Fitting a minibinder to a BlaI/MecI/CopY family regulator

A protein surface that mixes oily and charged side chains poses an awkward chemical problem: a binder has to cover the nonpolar parts without leaving any charge cut off from both water and a partner. Our target, a BlaI/MecI/CopY family transcriptional regulator from Clostridia, presents such a site. It is mostly helical, with leucines, isoleucines and aromatic rings lying among glutamates and arginines.

The target sequence: MSRNHFNELSPCEALIMKLIWEAPQDIPVQELIDQLRDDYGKEYARTTVVTFVGKLKDKRFVDTYRKGKSAFIHPLRSEEEYRRQLLKEEADFWFNGKAVDMVASICESQKLEDDEIKRIKKILNGLNK

The starting design, a 76-residue minibinder: SKDEEAKRKTKIIVAWAFLLVVLAISGEMSNKTAIKGLKGLIKKAEDMLAKEKNPEIRGMLERAKSFAESLIELLL

The two are predicted to dock like this:
Amino acid sequence: MSRNHFNELSPCEALIMKLIWEAPQDIPVQELIDQLRDDYGKEYARTTVVTFVGKLKDKRFVDTYRKGKSAFIHPLRSEEEYRRQLLKEEADFWFNGKAVDMVASICESQKLEDDEIKRIKKILNGLNK
Amino acid sequence: SKDEEAKRKTKIIVAWAFLLVVLAISGEMSNKTAIKGLKGLIKKAEDMLAKEKNPEIRGMLERAKSFAESLIELLL
């Protein structure tokens, strides 16, 4: 049933996962609601946040559990794993995984100097390690 | 053709989104600057969507826009 669990994160779901990943421990749902409002100006109703968390759980990004009166969210995947998979899937889709085609598209759009192109290639090669 | 040109422009948007996030992750660019660039790419995709009628190309533009939006949320 989970066809594209990486490609199906909406922008809101991605923001919520970022807050879950940044938390030093499993985050209570109420704290997630507070951070969305206070740090990002997203004033979601509790039911809306619970719905987004439910979608993330269905996509196997998180688990939830209760401790006392509070509901907590535990991440099942790291932010690095998600970021890597997202970038890989989009690179495969758009450029068949070929970095040279990606650079060629950038060069077509801009009057890049040869040294600028070399710097971009060096940065991209460093990230492959 | 007009359609091939639109497809090329869409791939350019995606390629720049990749470059911005790579520069941010590597520390060569601040997350704030990268987010500003990504918002510009989204605006460009929206401007193209306003004029594009081909369903295939509209689908490509929506995917490119969604990708850039996801990258913004990860960098916030």

Every structure and binding change here comes from a computer model, and none is measured. The starting binder meets the target mainly through its first and third helices. Each variant adds one mutation to the incumbent, the best design so far, and is judged against it.

Should the variant with arginine in place of the binder's Val14 be considered a downgrade from the starting design? Prediction: yes, a downgrade. Val14, in the first helix, rests against the target's Trp94 and Phe95. The arginine variant cannot be placed reliably, so its contacts are unknown, but a long, charged side chain plausibly suits this aromatic patch poorly. Valine stays.

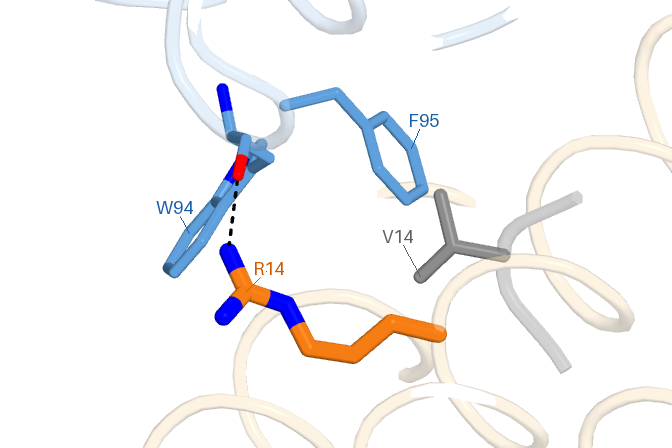
Arginine (orange) in place of the binder's Val14 (gray), with the target's Trp94 and Phe95 in blue. Each close-up shows one of several predicted models, with close polar atoms joined by dashes; some don't hold up in repeat predictions, and the text doesn't count them.

Does binding get worse or better with lysine in place of the binder's Phe67? Prediction: worse, most likely. This third-helix ring lies against the target's Leu86, Leu87 and Glu90. No trustworthy arrangement emerges with lysine. Although it could in principle pair with the glutamate, losing a broad nonpolar cover for the leucines may cost more.

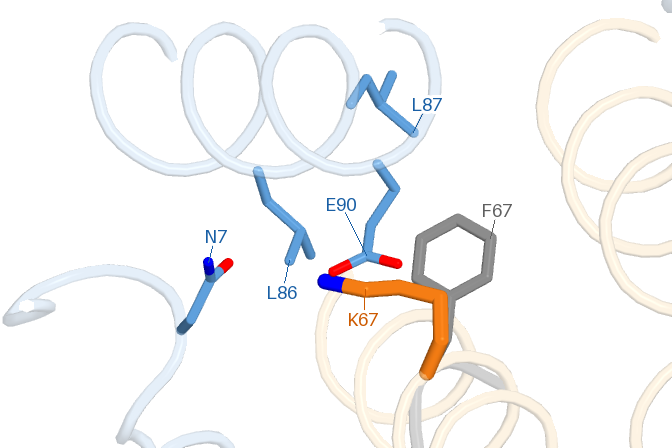
Lysine in place of Phe67, laid onto the earlier design's pose, near the target's Leu86, Leu87 and Glu90.

True or false: tryptophan in place of the binder's Ala15 changes binding very little. Prediction: false; binding deteriorates. The alanine's methyl group, on the first helix, tucks against the target's Met102 and Ile106. The variant's position on the target is uncertain, but there may simply be no room for so large a ring.

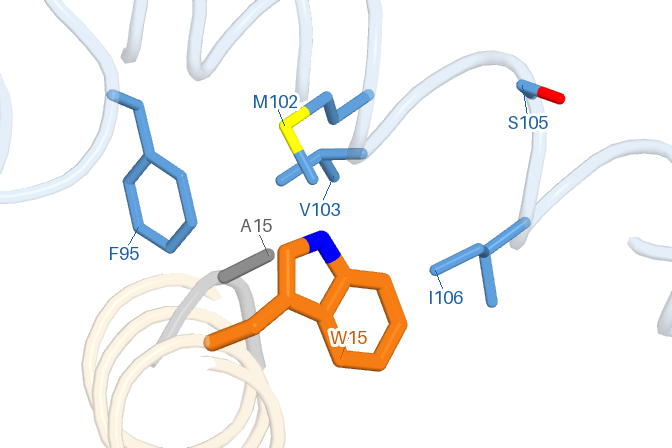
Tryptophan in place of Ala15, with the target's Phe95, Met102 and Ile106.

What does glutamate in place of the binder's Ala15 do to the strength of the complex? Prediction: it weakens it. Again the model offers no dependable geometry. Glutamate would bring extra bulk and a negative charge to the target's nonpolar Met102 and Ile106. Together with the tryptophan result, this suggests a spot for something small and uncharged.

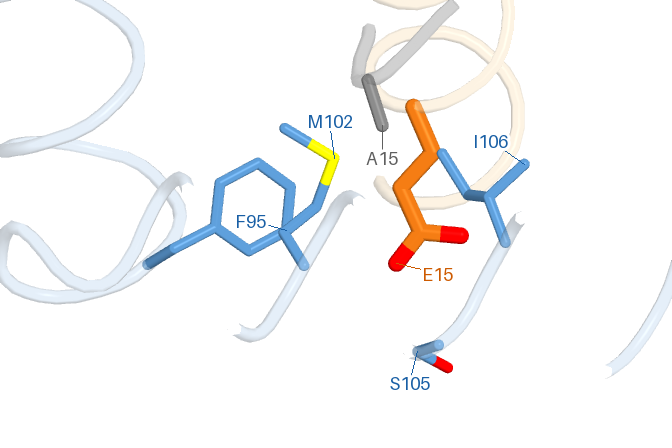
Glutamate in place of Ala15, with the target's Met102, Ser105 and Ile106.

How does the variant with isoleucine in place of the binder's Arg63 stack up against the incumbent? Prediction: behind it. From the third helix, Arg63 forms a salt bridge with the target's Glu90 and leans on its Phe93 and Trp94. Where isoleucine would sit is unclear, but it has neither the charge for that bridge nor the same reach.

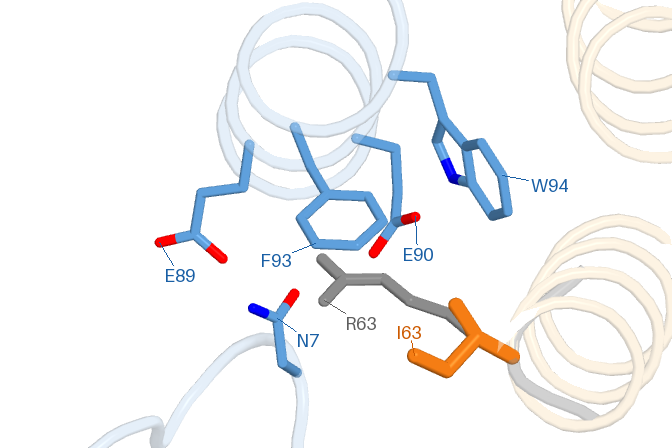
Isoleucine in place of Arg63, laid onto the earlier design's pose, near the target's Glu90, Phe93 and Trp94.

What binding outcome should we expect from methionine in place of the binder's Phe67? Prediction: likely impaired relative to the incumbent. Methionine is nonpolar, yet this variant also lacks a convincing fit. Since both it and lysine fall short, the target's Leu86, Leu87 and Glu90 seem better served by a flat, rigid ring than by a flexible chain.

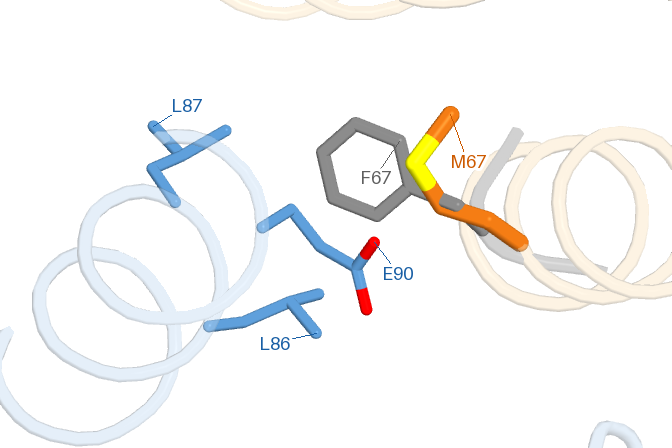
Methionine in place of Phe67, with the target's Leu86, Leu87 and Glu90.

Is tryptophan in place of the binder's Arg63 a downgrade? Prediction: yes, a downgrade. An aromatic ring might look like good company for the target's Phe93 and Trp94, but the model cannot settle on how this variant docks. Like isoleucine, tryptophan gives up the salt bridge to the target's Glu90, which could explain both results. The starting design remains the incumbent.

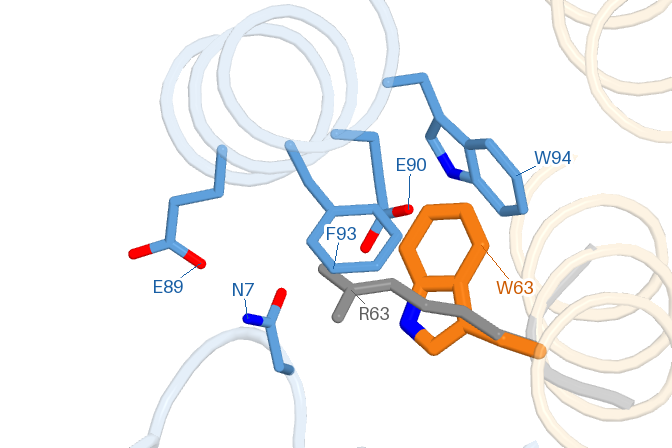
Tryptophan in place of Arg63, laid onto the earlier design's pose, near the target's Glu90, Phe93 and Trp94.

Is binding worse or better with lysine in place of the binder's Val22? Prediction: far better, most likely. The valine, in the first helix, touches the target's Leu124 and Leu127, whereas lysine lies along its Ile123 and Leu127. Elsewhere, the binder's Lys11 gains contact with the target's Phe95, and the binder's Leu19 with the target's Ile123. Lysine's hydrocarbon stem can probably cover nonpolar surface while its charged tip stays exposed. This variant becomes the incumbent.

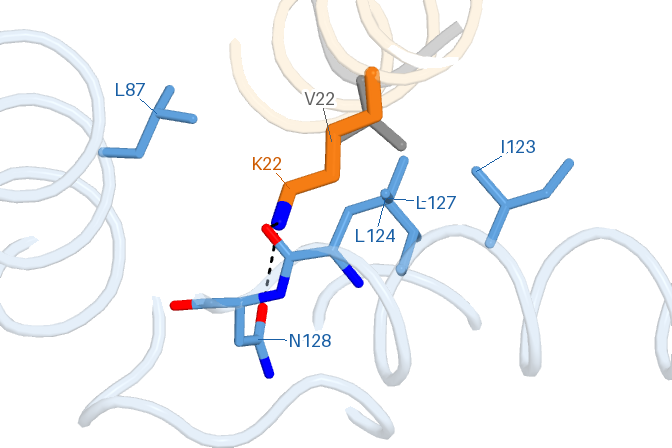
Lysine in place of Val22, with the target's Ile123, Leu124 and Leu127.

True or false: asparagine in place of the binder's Leu19 makes little difference to binding. Prediction: false; binding deteriorates. This first-helix leucine nestles among the target's Ile106, Ile120 and Ile123, while asparagine only grazes Ile106. Nearby contacts shift too: the binder's Ala15 loses the target's Met102, and the binder's Trp16 picks up the target's Ile120 and Leu124. The rearrangement apparently cannot make up for a polar group in an oily cluster, and leucine stays.

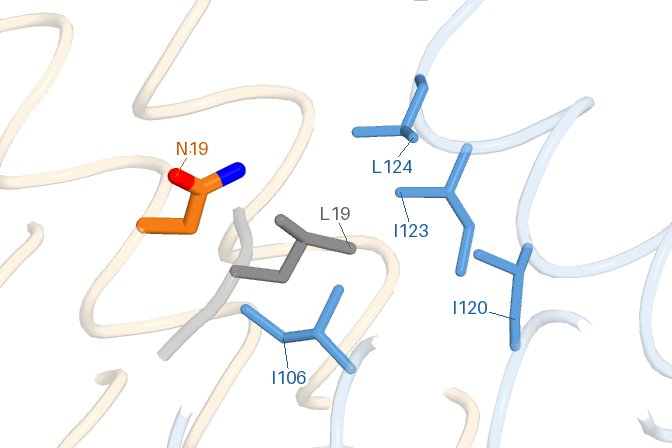
Asparagine in place of Leu19, with the target's Ile106, Ile120 and Ile123.

What does isoleucine in place of the binder's Lys22 do to the complex? Prediction: it weakens it greatly. Lysine reaches the target's Ile123 and Leu127, but isoleucine keeps no consistent hold on the target, and the binder's Leu19 slips away from the target's Ile123. Both isoleucine and valine branch close to the backbone, so length and flexibility appear to matter more here than greasiness. Lys22 is retained.

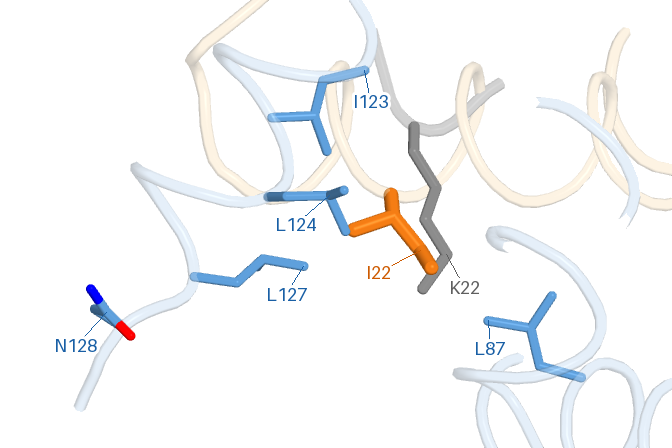
Isoleucine in place of Lys22, with the target's Ile123, Leu124 and Leu127.

How does phenylalanine in place of the binder's Leu23 compare with the incumbent? Prediction: roughly level. The ring preserves this first-helix position's contact with the target's Ile123 and also reaches its Arg119, while the binder's Leu19 loses touch with that same isoleucine. The gain and loss may cancel, and the mutation is not carried forward.

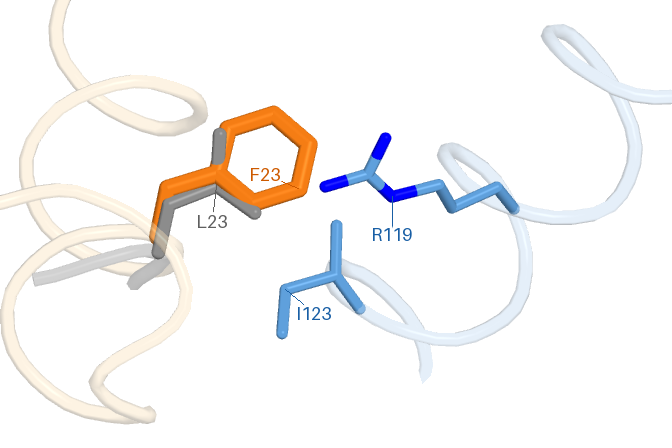
Phenylalanine in place of Leu23, with the target's Arg119 and Ile123.

What is the expected outcome of alanine in place of the binder's Val14? Prediction: binding is likely comparable to the incumbent's. Alanine meets the target's Trp94 and Phe95 just as valine does, suggesting that a methyl group is enough here. The incumbent keeps its valine.

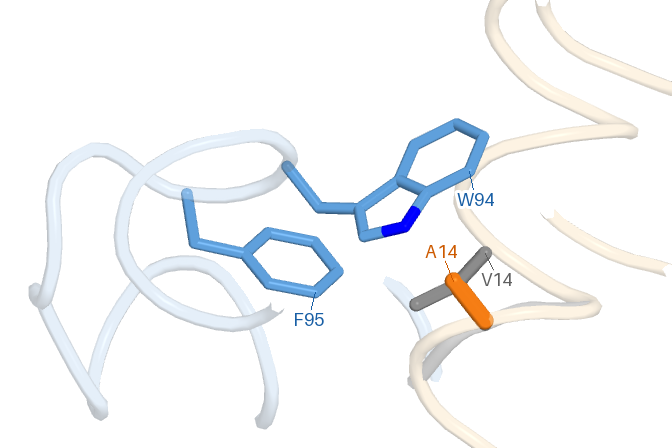
Alanine in place of Val14, with the target's Trp94 and Phe95.

Should leucine in place of the binder's Phe18 count as a downgrade? Prediction: no, essentially a lateral move. From the first helix, Phe18 touches the target's Leu87, Glu90, Ala91, Phe95 and Met102. Leucine gives up the glutamate and methionine but reaches the target's Leu127. Meanwhile the binder's Val21 gains the target's Leu87, and the binder's Leu23 loses the target's Ile123. The interface seems able to repack around a smaller hydrophobe, but with no advantage, Phe18 stays.

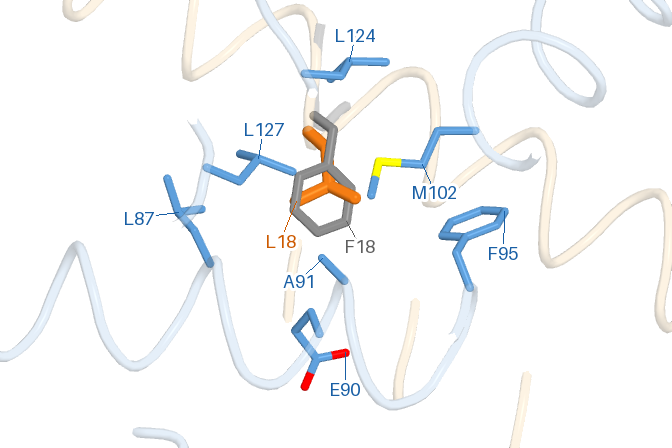
Leucine in place of Phe18, with the target's Leu87, Ala91, Phe95, Met102 and Leu127.

Does binding get worse or better with isoleucine in place of the binder's Glu73? Prediction: better, most likely. The glutamate, late in the third helix, touches the target's Ala14, and isoleucine extends that contact to the target's Pro11. Next door, the binder's Leu74 gains a backbone hydrogen bond to the target's Lys18 and a contact with its Glu79. A nonpolar side chain is presumably a better match for proline and alanine than an acid is. Ile73 joins Lys22 in the incumbent.

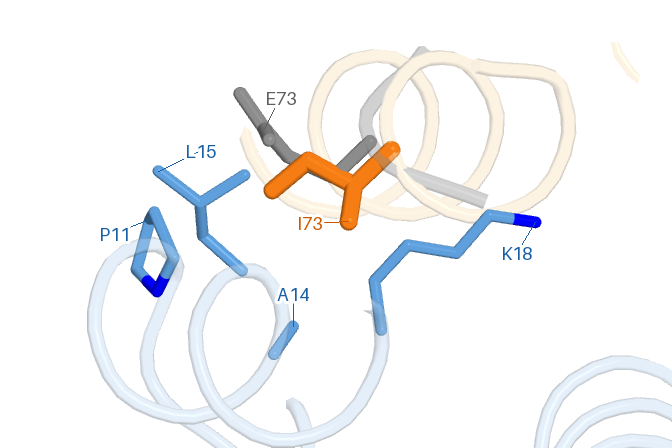
Isoleucine in place of Glu73, with the target's Pro11, Ala14, Leu15 and Lys18.

True or false: lysine in place of the binder's Ser70 leaves binding much as it is. Prediction: false; binding improves. This third-helix serine makes a hydrogen bond to the target's Asn7. Lysine instead bonds to the backbone of the target's Leu9 and lies against its Pro11, Ala14 and Leu86, while the binder's Ile73 gains contact with the target's Lys18. The benefit probably comes from adding nonpolar contact while still supplying a hydrogen bond. Lys70 is carried forward.

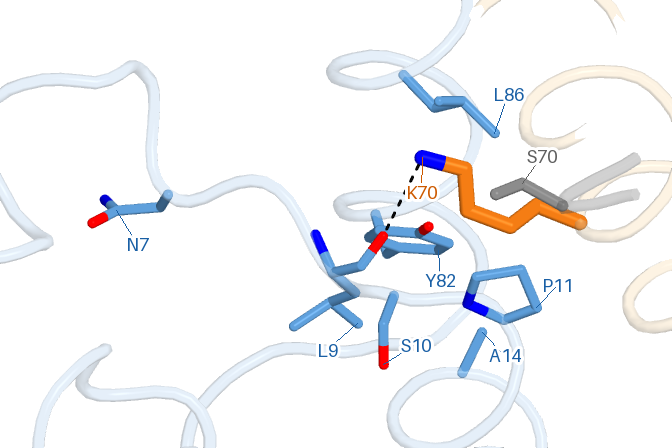
Lysine in place of Ser70, with the target's Asn7, Leu9, Pro11, Ala14 and Leu86.

What does leucine in place of the binder's Val14 do to the strength of the complex? Prediction: nothing notable. Leucine still meets the target's Trp94 and Phe95, but the binder's Ala64 and Ala15, respectively, lose contact with those rings. The larger side chain may just take over surface from its neighbors. The incumbent is unchanged.

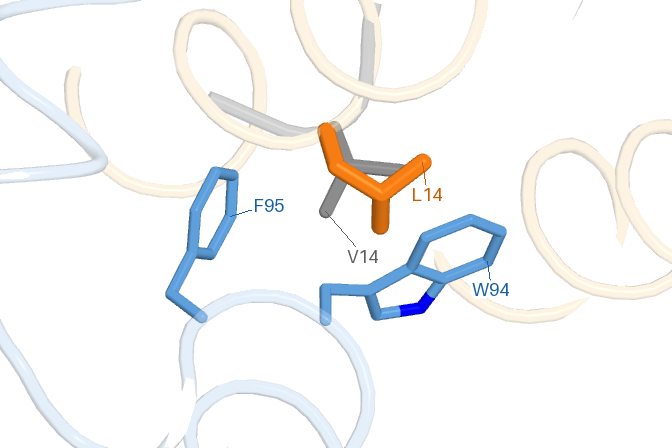
Leucine in place of Val14, with the target's Trp94 and Phe95.

The best design overall has lysine in place of Val22, lysine in place of Ser70 and isoleucine in place of Glu73. It is predicted to bind far better than the start, and its interface is modelled with confidence.

Its sequence: SKDEEAKRKTKIIVAWAFLLVKLAISGEMSNKTAIKGLKGLIKKAEDMLAKEKNPEIRGMLERAKSFAEKLIILLL

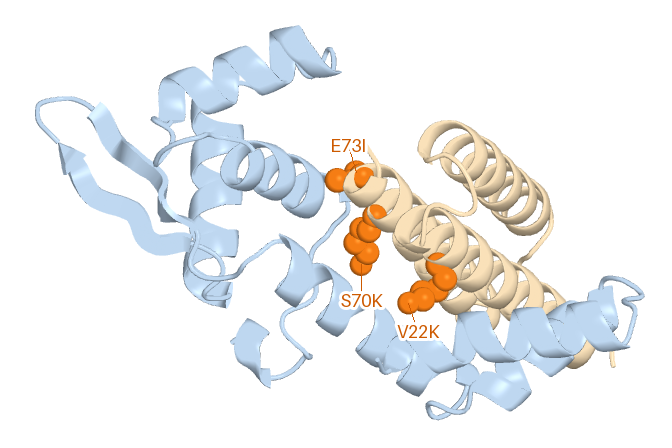
The whole final complex, with the target pale blue, the binder pale orange and the side chains that differ from the start shown as orange spheres.

So what does this target want from a binder? Along the binder's first helix, the predictions favor nonpolar side chains of suitable size: alanine, valine or leucine at 14, alanine at 15, phenylalanine or leucine at 18 and 23, and leucine at 19. Position 22 does best with a long, flexible lysine, which in the final model lies on the target's Ile123 and Leu127 and hydrogen bonds to the backbone of its Gly126.

Along the binder's third helix, they favor arginine at 63 to pair with the target's Glu90, and phenylalanine at 67 to cover the target's Leu86 and Leu87. Lysine at 70 and isoleucine at 73 extend the interface over the target's Pro11 and Ala14.

The choices to avoid, by the same predictions, are arginine at 14, bulk or charge at 15, a short polar residue at 19, valine or isoleucine at 22, giving up the salt bridge at 63, and trading the ring at 67 for a flexible chain.